User: The target is chicken CREG1, with this sequence: TIPPPEEAARMARFVLHNCDWGALATLSAQEGLRGRPFANIFSISDGAPGPGGGSGVPYLYLTDMEISVQDLEVNSNASLTVSLAQTPYCKKHRYDPQNPLCAHIIFCGSIVKVNDSEAALAKKALFTRHPEMESWPKDHNWFYAKFNITNIWVLDYFGGLKIVTPEEYYNVKP

The starting design is a 64-residue minibinder: QSNDMEAQVLAYEYLIEYKKNGGDTSDKEALKKYLKEKLKEEGIDDDFVDEFVDDYVDFVEEFQ

Modelled complex:
């Protein structure tokens, strides 16, 4: 069930869990775009879709061949945006994608490679939600990564921005 | 809680299989029957499965 809007941390966990992808913003390192904001779409997962929730950790499956990943090698800082606009929810309720009732969550932080002890968990989260990833070309040196969250912002339709700490975010009961 | 996570993974895998085999996810009763059978066959507690699948199918309608 969708959380009440006033429970910002729970909403952030809920929206991330219900999105298969997000918009990842990096600072461009490309010669013609150096220093400009650069946003692209990436598959994400914090676990299998479902009403029981996920871990809240946005896992990614990446290769150095991607322009955004090349940007991250220069500056690992990034933002990740997810919204219920990515699901059937907002269209079913006739919410415009810009309407905060069509929830928007902005994560700021950095992209880091997962270590060997976390790799099995990342793989299960990613390949369960995105089975096609198992068939992606093996010679592209794919690696598991996660978004290391330092800031979470939730748009509030009552006229403001709600700020959620990572502690509040990760302590939400699933 | 571990039952929730195991059931959620299995339900999603069976949902994908159901769709690949031509199943109609808008037929909520058929989907419920299918998922309940499959999850009980996996050994998940019957009472838990019945409640979980009802919630799961509502989730499918709203968010998938």
């Amino acid at each position: 069930t969708i959380p009440p809007p006033e429970e910002a941390a729970r909403m952030a966990r809920f929206v991330l869990h219900n999105c298969d992808w997000g918009a990842l913003a990096t600072l461009s390192a490309q010669e013609g775009l150096r220093g400009r904001p650069f946003a692209n779409i990436f598959s994400i997962s914090d676990g299998a879709p479902g009403p029981g929730g996920g871990s809240g950790v946005p896992y990614l499956y990446l290769t150095d061949m991607e322009i955004s990943v090349q940007d991250l090698e220069v500056n690992s800082n990034a933002s990740l945006t997810v919204s219920l606009a990515q699901t059937p929810y907002c269209k079913k309720h006739r919410y415009d994608p810009q309407n905060p009732l069509c929830a928007h969550i902005i994560f700021c932080g950095s992209i880091v490679k997962v270590n060997d002890s976390e790799a099995a968990l990342a793989k299960k989260a990613l390949f369960t939600r995105h089975p096609e990833m198992e068939s992606w070309p093996k010679d592209h040196n794919w690696f598991y990564a996660k978004f290391n969250i330092t800031n979470i912002w939730v748009l509030d339709y009552f006229g403001g921005l709600k700020i959620v700490t990572p502690e509040e975010y990760y302590n939400v009961k699933p | 809680q571990s039952n929730d996570m195991e059931a959620q993974v299995l339900a999603y895998e069976y949902l994908i299989e159901y769709k690949k085999n031509g199943g109609d996810t808008s037929d909520k009763e058929a989907l419920k029957k299918y998922l309940k059978e499959k999850l009980k066959e996996e050994g998940i507690d019957d009472d838990f499965v019945d409640e979980f699948v009802d919630d799961y199918v509502d989730f499918v309608e709203e968010f998938q």

How does it sit on the target?

Advisor: Its first and third helices meet a target loop running Ala48, Pro49, Gly50, Pro51, Gly52, Gly53. With so little side-chain bulk, this loop mostly offers backbone and proline rings.

On binder helix 1, Gln8 hydrogen-bonds to the backbone of target Ala48, Gly52 and Gly53. Val9 touches target Ala48, Tyr12 lies against target Pro49, Thr128 and Arg129, and Ile16 meets target Pro131. On helix 3, Tyr56 and Phe59 cover the loop around Gly50 and Pro51, while Phe63 reaches target Phe14, Asn18 and Tyr89.

Every structure here, like every gain, loss or unchanged result, is computed rather than measured.

User: With that as the working design, what does Tyr56Leu + Phe59Ser + Glu62Gln do?

Advisor: It is expected to hurt badly, leaving no reliable binding pose. The rings covering target Gly50 and Pro51 are removed, as is the charge near target Lys92. Aromatic faces suit proline, so lost packing is a plausible cause, but the mutations cannot be judged separately.

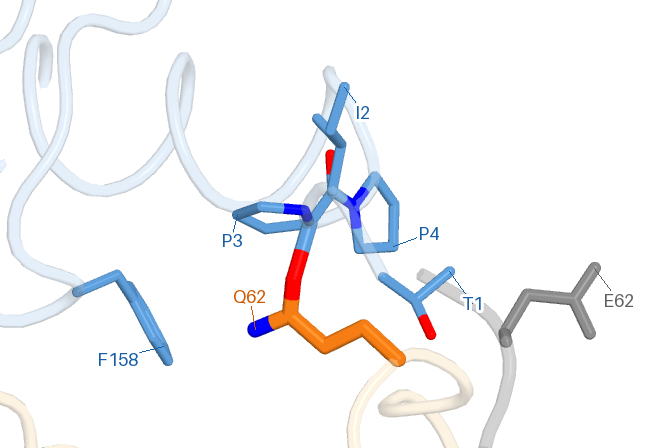
Glu62Gln near target Ile2, Pro3 and Phe158, with the old binder overlaid on the new pose, the old side chain gray, the new one orange and target residues blue. Each close-up shows one of several predicted models, with close polar atoms joined by dashes; the text counts only contacts that most of the models share.

User: What about Gln8Glu + Val9Trp + Glu62Phe?

Advisor: This candidate is expected to be a far weaker binder, and its placement is uncertain. Glutamate lacks the amide with which Gln8 can donate hydrogen bonds to the target backbone. Added bulk at binder positions 9 and 62 may also contribute.

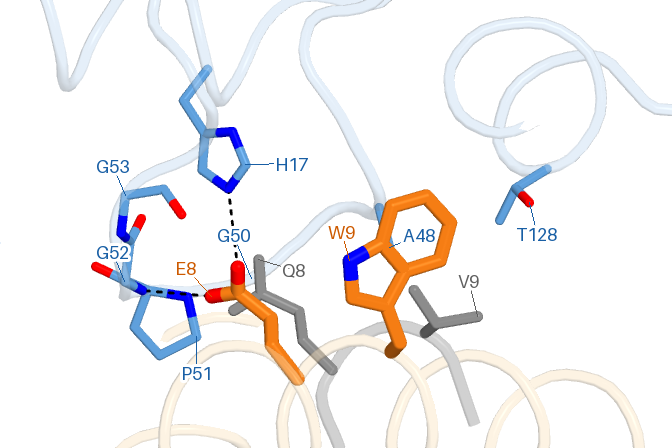
Gln8Glu and Val9Trp with target Ala48, Gly52, Gly53 and Thr128.

User: And Gln8Phe alone?

Advisor: It is predicted to be very harmful. No dependable pose emerges, probably because a phenyl ring cannot replace glutamine's hydrogen bonds to the target loop.

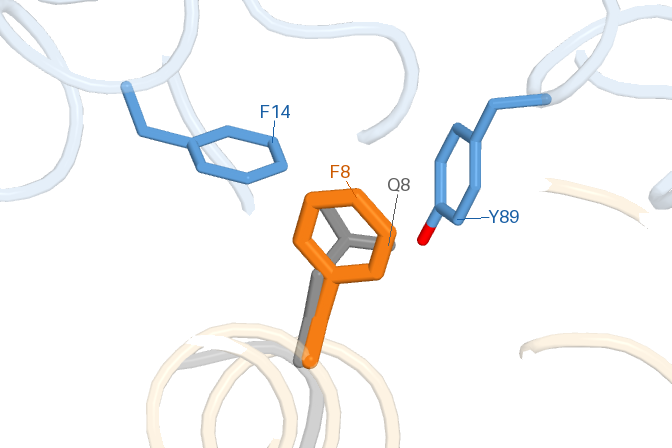
Gln8Phe near target Phe14 and Tyr89, with the old binder overlaid on the new pose.

User: How does Gln1Glu fare?

Advisor: It is predicted to be harmless, with no clear benefit, and is not kept. Neither residue at this end of the binder holds a lasting target contact. Binder Glu61 and Glu62 gain salt bridges to target Lys92, without improving the overall result.

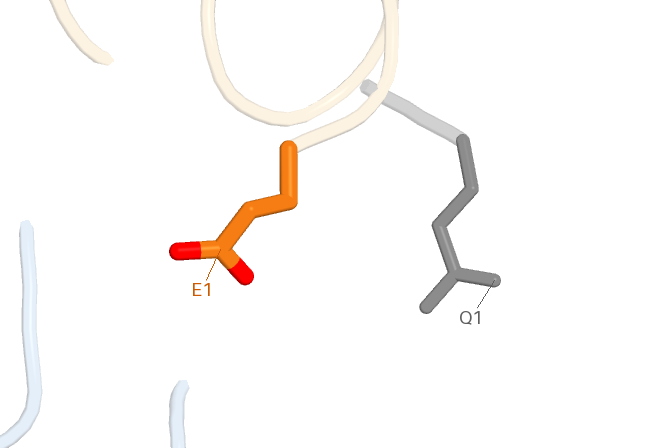
Gln1Glu with the old binder overlaid on the new pose and no target residue near enough to draw.

User: What happens with Glu62Met?

Advisor: This is expected to hurt, and the pose becomes doubtful. Binder Glu62 only grazes target Pro88, Tyr89, Lys92 and His93, but its carboxylate may suit the lysine and histidine better than nonpolar methionine does.

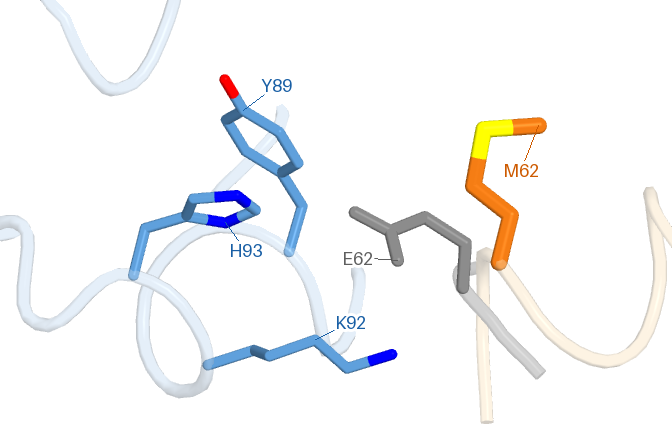
Glu62Met beside target Tyr89, Lys92 and His93.

User: What does Gln8Tyr give?

Advisor: A much weaker binder is expected, with no settled placement. Tyrosine can hydrogen-bond, but its hydroxyl sits beyond a rigid ring and probably cannot meet the target backbone where glutamine's amide does.

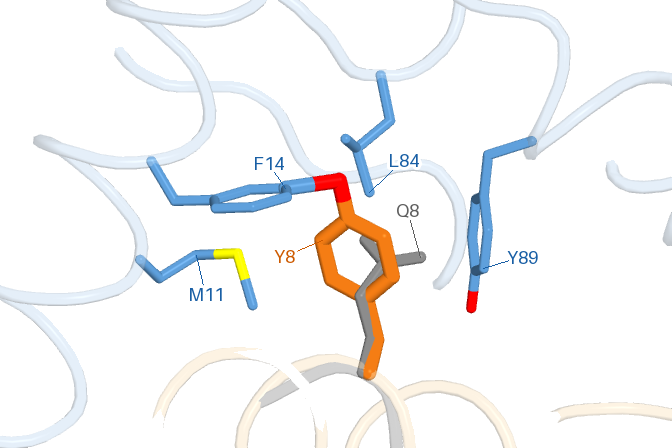
Gln8Tyr near target Met11, Phe14, Leu84 and Tyr89, with the old binder overlaid on the new pose.

User: How about Gln8Met + Tyr12Met + Phe63Leu?

Advisor: Together they are predicted to be very harmful, and the new contacts cannot be trusted. The binder gives up its loop-binding amide and the rings against target Pro49 and Phe14. Any of these losses could matter.

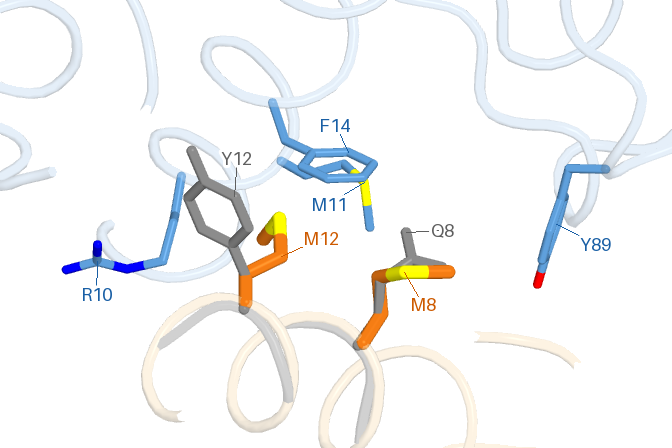
Gln8Met and Tyr12Met near target Arg10, Met11, Phe14 and Tyr89, with the old binder overlaid on the new pose.

User: And Tyr12Trp + Phe59Leu + Phe63Leu?

Advisor: The combination is expected to hurt severely, with no convincing pose. It enlarges the ring beside target Thr128 while removing helix 3 rings from the target loop and from target Phe14 and Tyr89. This candidate alone cannot tell us which change is responsible.

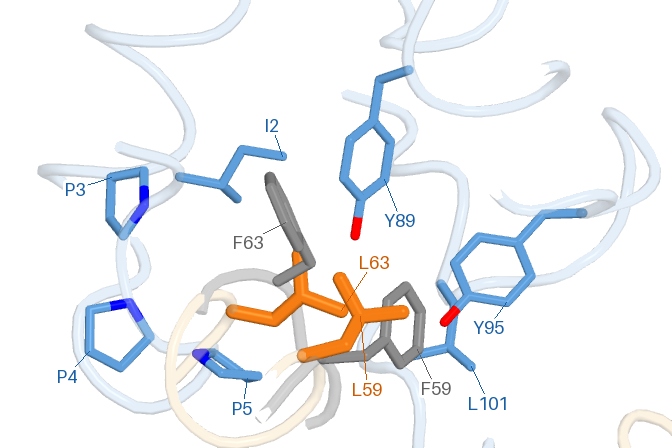
Phe63Leu and Phe59Leu near target Ile2, Pro3, Tyr89 and Tyr95, with the old binder overlaid on the new pose.

User: What does Phe63Leu do by itself?

Advisor: It is predicted to be very harmful, enough on its own to unsettle the pose. Leucine is still hydrophobic, so target Phe14, Asn18 and Tyr89 seem to favor phenylalanine's flat shape and longer reach.

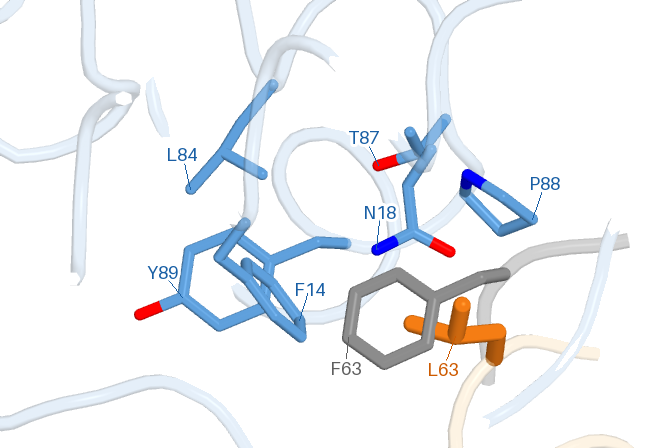
Phe63Leu among target Phe14, Asn18, Leu84 and Tyr89.

User: What about Met5Thr + Gln8Glu + Glu62Thr?

Advisor: This is expected to be a far weaker binder that cannot be placed reliably. Binder Met5 only brushes target Gly53, whereas Gln8Glu puts a negative charge where an amide bonds to the target backbone. That is a likely cause, though the threonines, which form helices less readily, may share the blame.

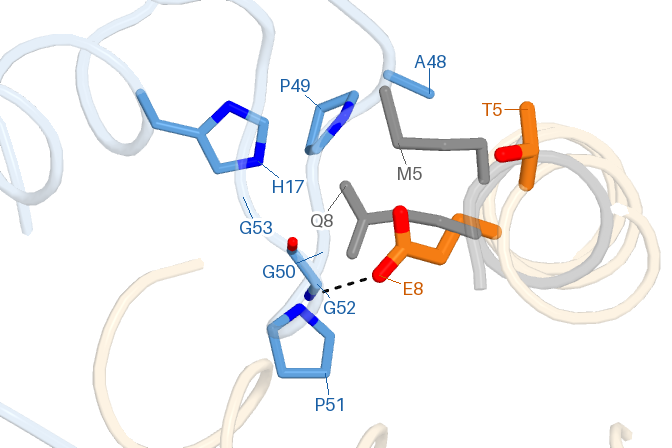
Gln8Glu and Met5Thr beside target His17 and the loop from Ala48 to Gly53.

User: And Met5Glu?

Advisor: It is expected to help, and it enters the working design. The contacts do not explain why: methionine's faint touch on target Gly53 disappears, glutamate finds no steady partner, and binder Gln8 loses its packing against target Gly52. Possibly a negative charge suits this spot near the start of helix 1.

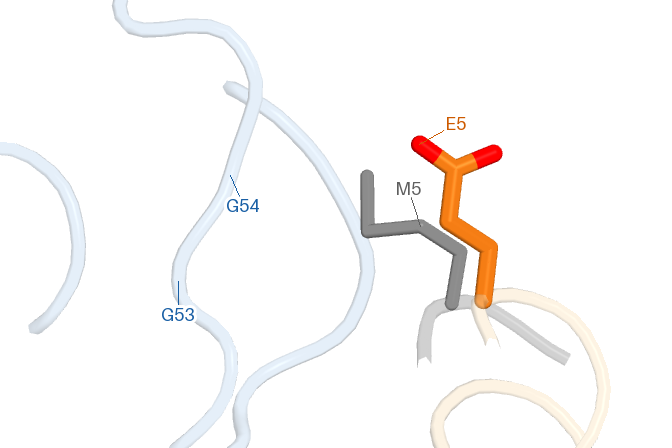
Met5Glu near target Gly53 and Gly54.

User: On that background, what does Tyr12Met do?

Advisor: The mutation is predicted to be highly harmful, leaving the pose unresolved. Tyrosine spans target Pro49, Thr128 and Arg129, and a narrow, flexible methionine probably cannot supply the same broad surface.

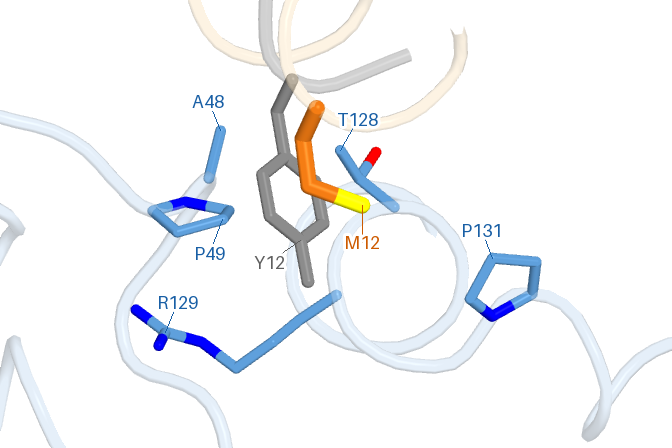
Tyr12Met with target Pro49, Thr128, Arg129 and Pro131.

User: How does Tyr18Trp + Lys28Ala + Phe59Trp fare?

Advisor: It is expected to be a stronger binder, and all three mutations are carried forward. Binder Trp59 keeps phenylalanine's packing against target Pro49, Gly50 and Pro51 and adds a hydrogen bond to target Asn18, which an indole NH can donate. Binder Gln8 also regains its packing against target Gly52. Binder positions 18 and 28 have no steady target contact before or after, so Trp59 offers the most visible explanation, but its effect is not isolated.

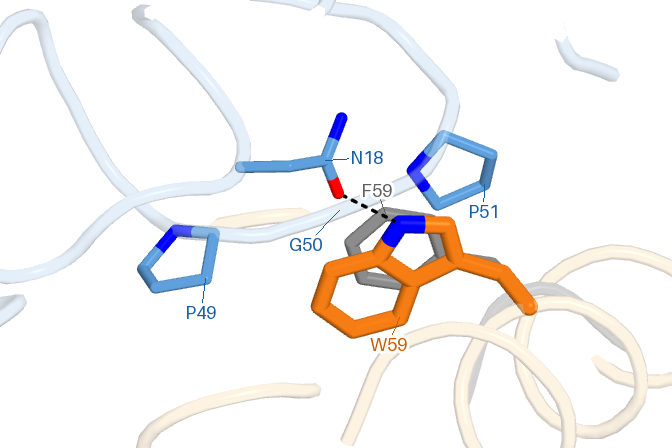
Phe59Trp with target Asn18, Pro49, Gly50 and Pro51.

User: What about Trp59Leu + Phe63Trp + Gln64Thr?

Advisor: These are expected to hurt greatly, and no trustworthy pose remains. Leucine lacks the ring and the donor that bonds to target Asn18, while tryptophan may be too large beside target Phe14 and Tyr89. Binder Gln64 only skims target Pro88. Each mutation's share is unknown.

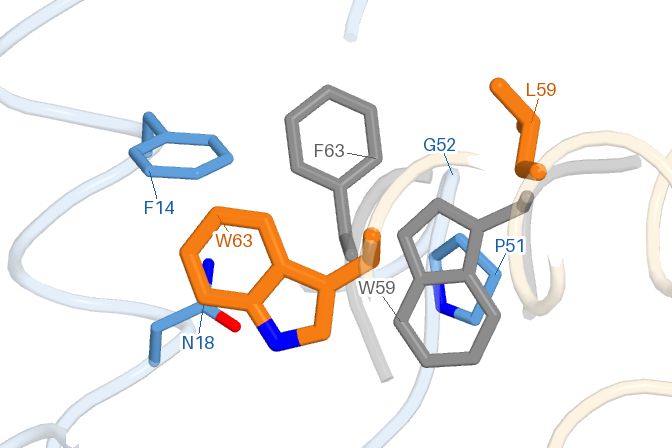
Phe63Trp and Trp59Leu near target Phe14, Asn18, Pro51 and Gly52, with the old binder overlaid on the new pose.

User: And Tyr12Ile?

Advisor: A far weaker binder is expected, again without a clear pose. Short, branched isoleucine fares like methionine, suggesting that hydrophobicity alone is not enough against target Pro49, Thr128 and Arg129.

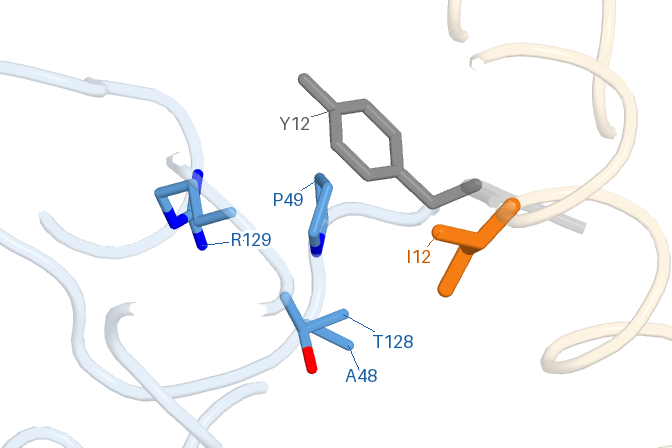
Tyr12Ile with target Ala48, Pro49, Thr128 and Arg129.

User: What does Val9Ala change?

Advisor: It is predicted to be harmless but no better, so valine stays. In the working design, valine rests against target Ala48 and Lys124, whereas alanine scarcely reaches target Ala48 and Thr128. Binder Gln8 also loses some packing, so these contacts appear to be secondary.

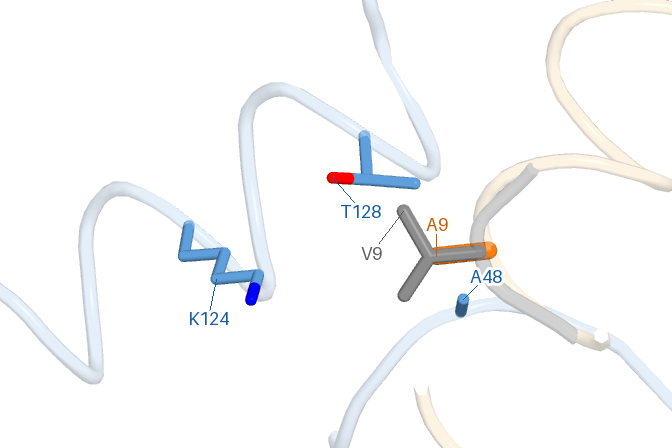
Val9Ala near target Ala48, Lys124 and Thr128.

User: How about Tyr12Trp alone?

Advisor: This is predicted to be helpful and joins the working design. Tryptophan retains the packing against target Pro49, Thr128 and Arg129 and adds a hydrogen bond to the Thr128 backbone, although binder Val9 loses contact with target Lys124. A broad ring with a well-placed donor seems to suit this site. The earlier combination containing Tyr12Trp also carried Phe63Leu, which is predicted to be damaging by itself, so a grouped result can hide a useful mutation.

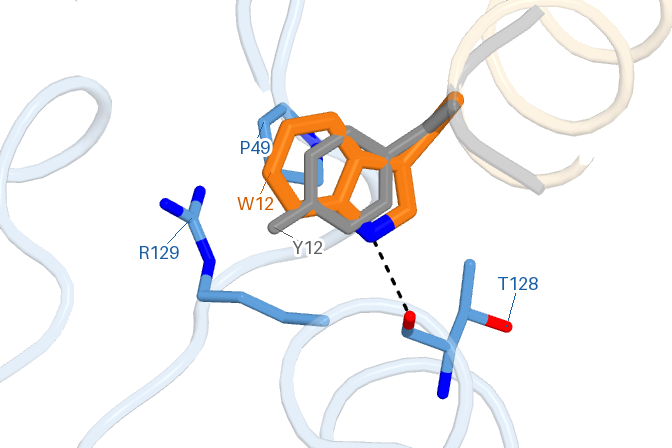
Tyr12Trp with target Pro49, Thr128 and Arg129.

User: What happens with Asp4Ile?

Advisor: It is expected neither to help nor to hurt, and is not adopted. Aspartate has no lasting target contact, and isoleucine merely brushes target Gly52. Binder Val9 regains its contact with target Lys124, with no evident benefit.

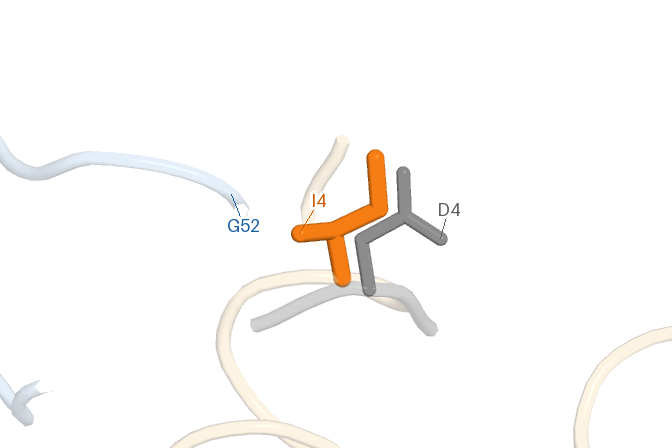
Asp4Ile near target Gly52.

User: And Gln8Asn + Trp12Tyr + Ile44Phe?

Advisor: This candidate is expected to be a weaker binder, so the working design stands. The shorter Asn8 still bonds to the backbone of target Ala48 and Gly52 but misses Gly53. Tyr12 keeps the packing but loses the bond to target Thr128, and binder position 44 has no steady target contact either way. New contacts from binder Glu5 to target Gly47 and Ala48, and from Val9 to target Lys124, do not make up the difference. Reversing Tyr12Trp probably contributes, while the cost of Asn8 is not isolated.

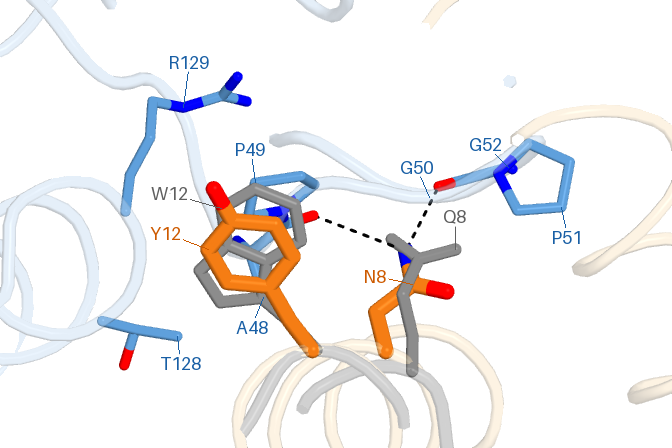
Gln8Asn and Trp12Tyr with target Ala48 through Gly52, Thr128 and Arg129.

User: Which design comes out best overall?

Advisor: The one carrying Met5Glu + Tyr12Trp + Tyr18Trp + Lys28Ala + Phe59Trp. It is expected to be a much stronger binder than the starting design, and its interface is modelled with confidence.

Its sequence is: QSNDEEAQVLAWEYLIEWKKNGGDTSDAEALKKYLKEKLKEEGIDDDFVDEFVDDYVDWVEEFQ

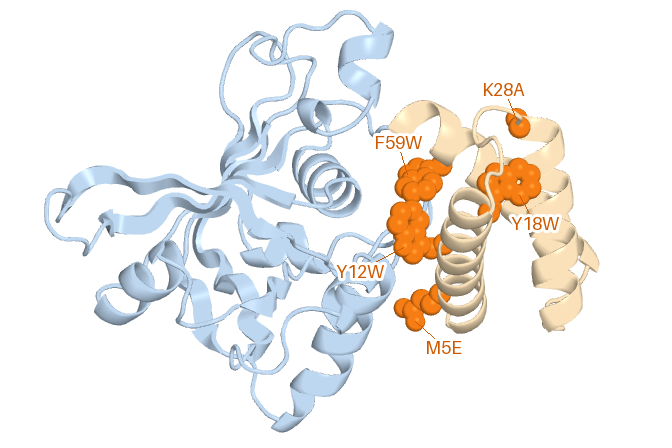
The whole final complex, with the target pale blue, the binder pale orange and side chains that differ from the start as orange spheres.

User: What does this target want from a binder?

Advisor: The predictions favor hydrogen bonds to the backbone of the target's glycine- and proline-rich loop, with aromatic rings packed around it. Glutamine at binder position 8 supplies those bonds. Tryptophan at 12 covers target Pro49 and bonds to the Thr128 backbone. Binder Tyr56 and Trp59 cover target Gly50 and Pro51, with Trp59 also bonding to target Asn18, though the evidence for both comes from grouped mutations. Position 63 favors phenylalanine against target Phe14 and Tyr89. Position 62 favors glutamate, which in the final model lies against target Tyr89 and hydrogen-bonds to His93.

Binder positions 1, 4 and 9 tolerate the single mutations tried, and position 5 prefers glutamate to methionine. The predictions argue against aromatic residues, and probably glutamate, at 8, and against methionine at 62. They also disfavor trading the rings at 12, 63 and probably 59 for aliphatic side chains, even though these are hydrophobic too.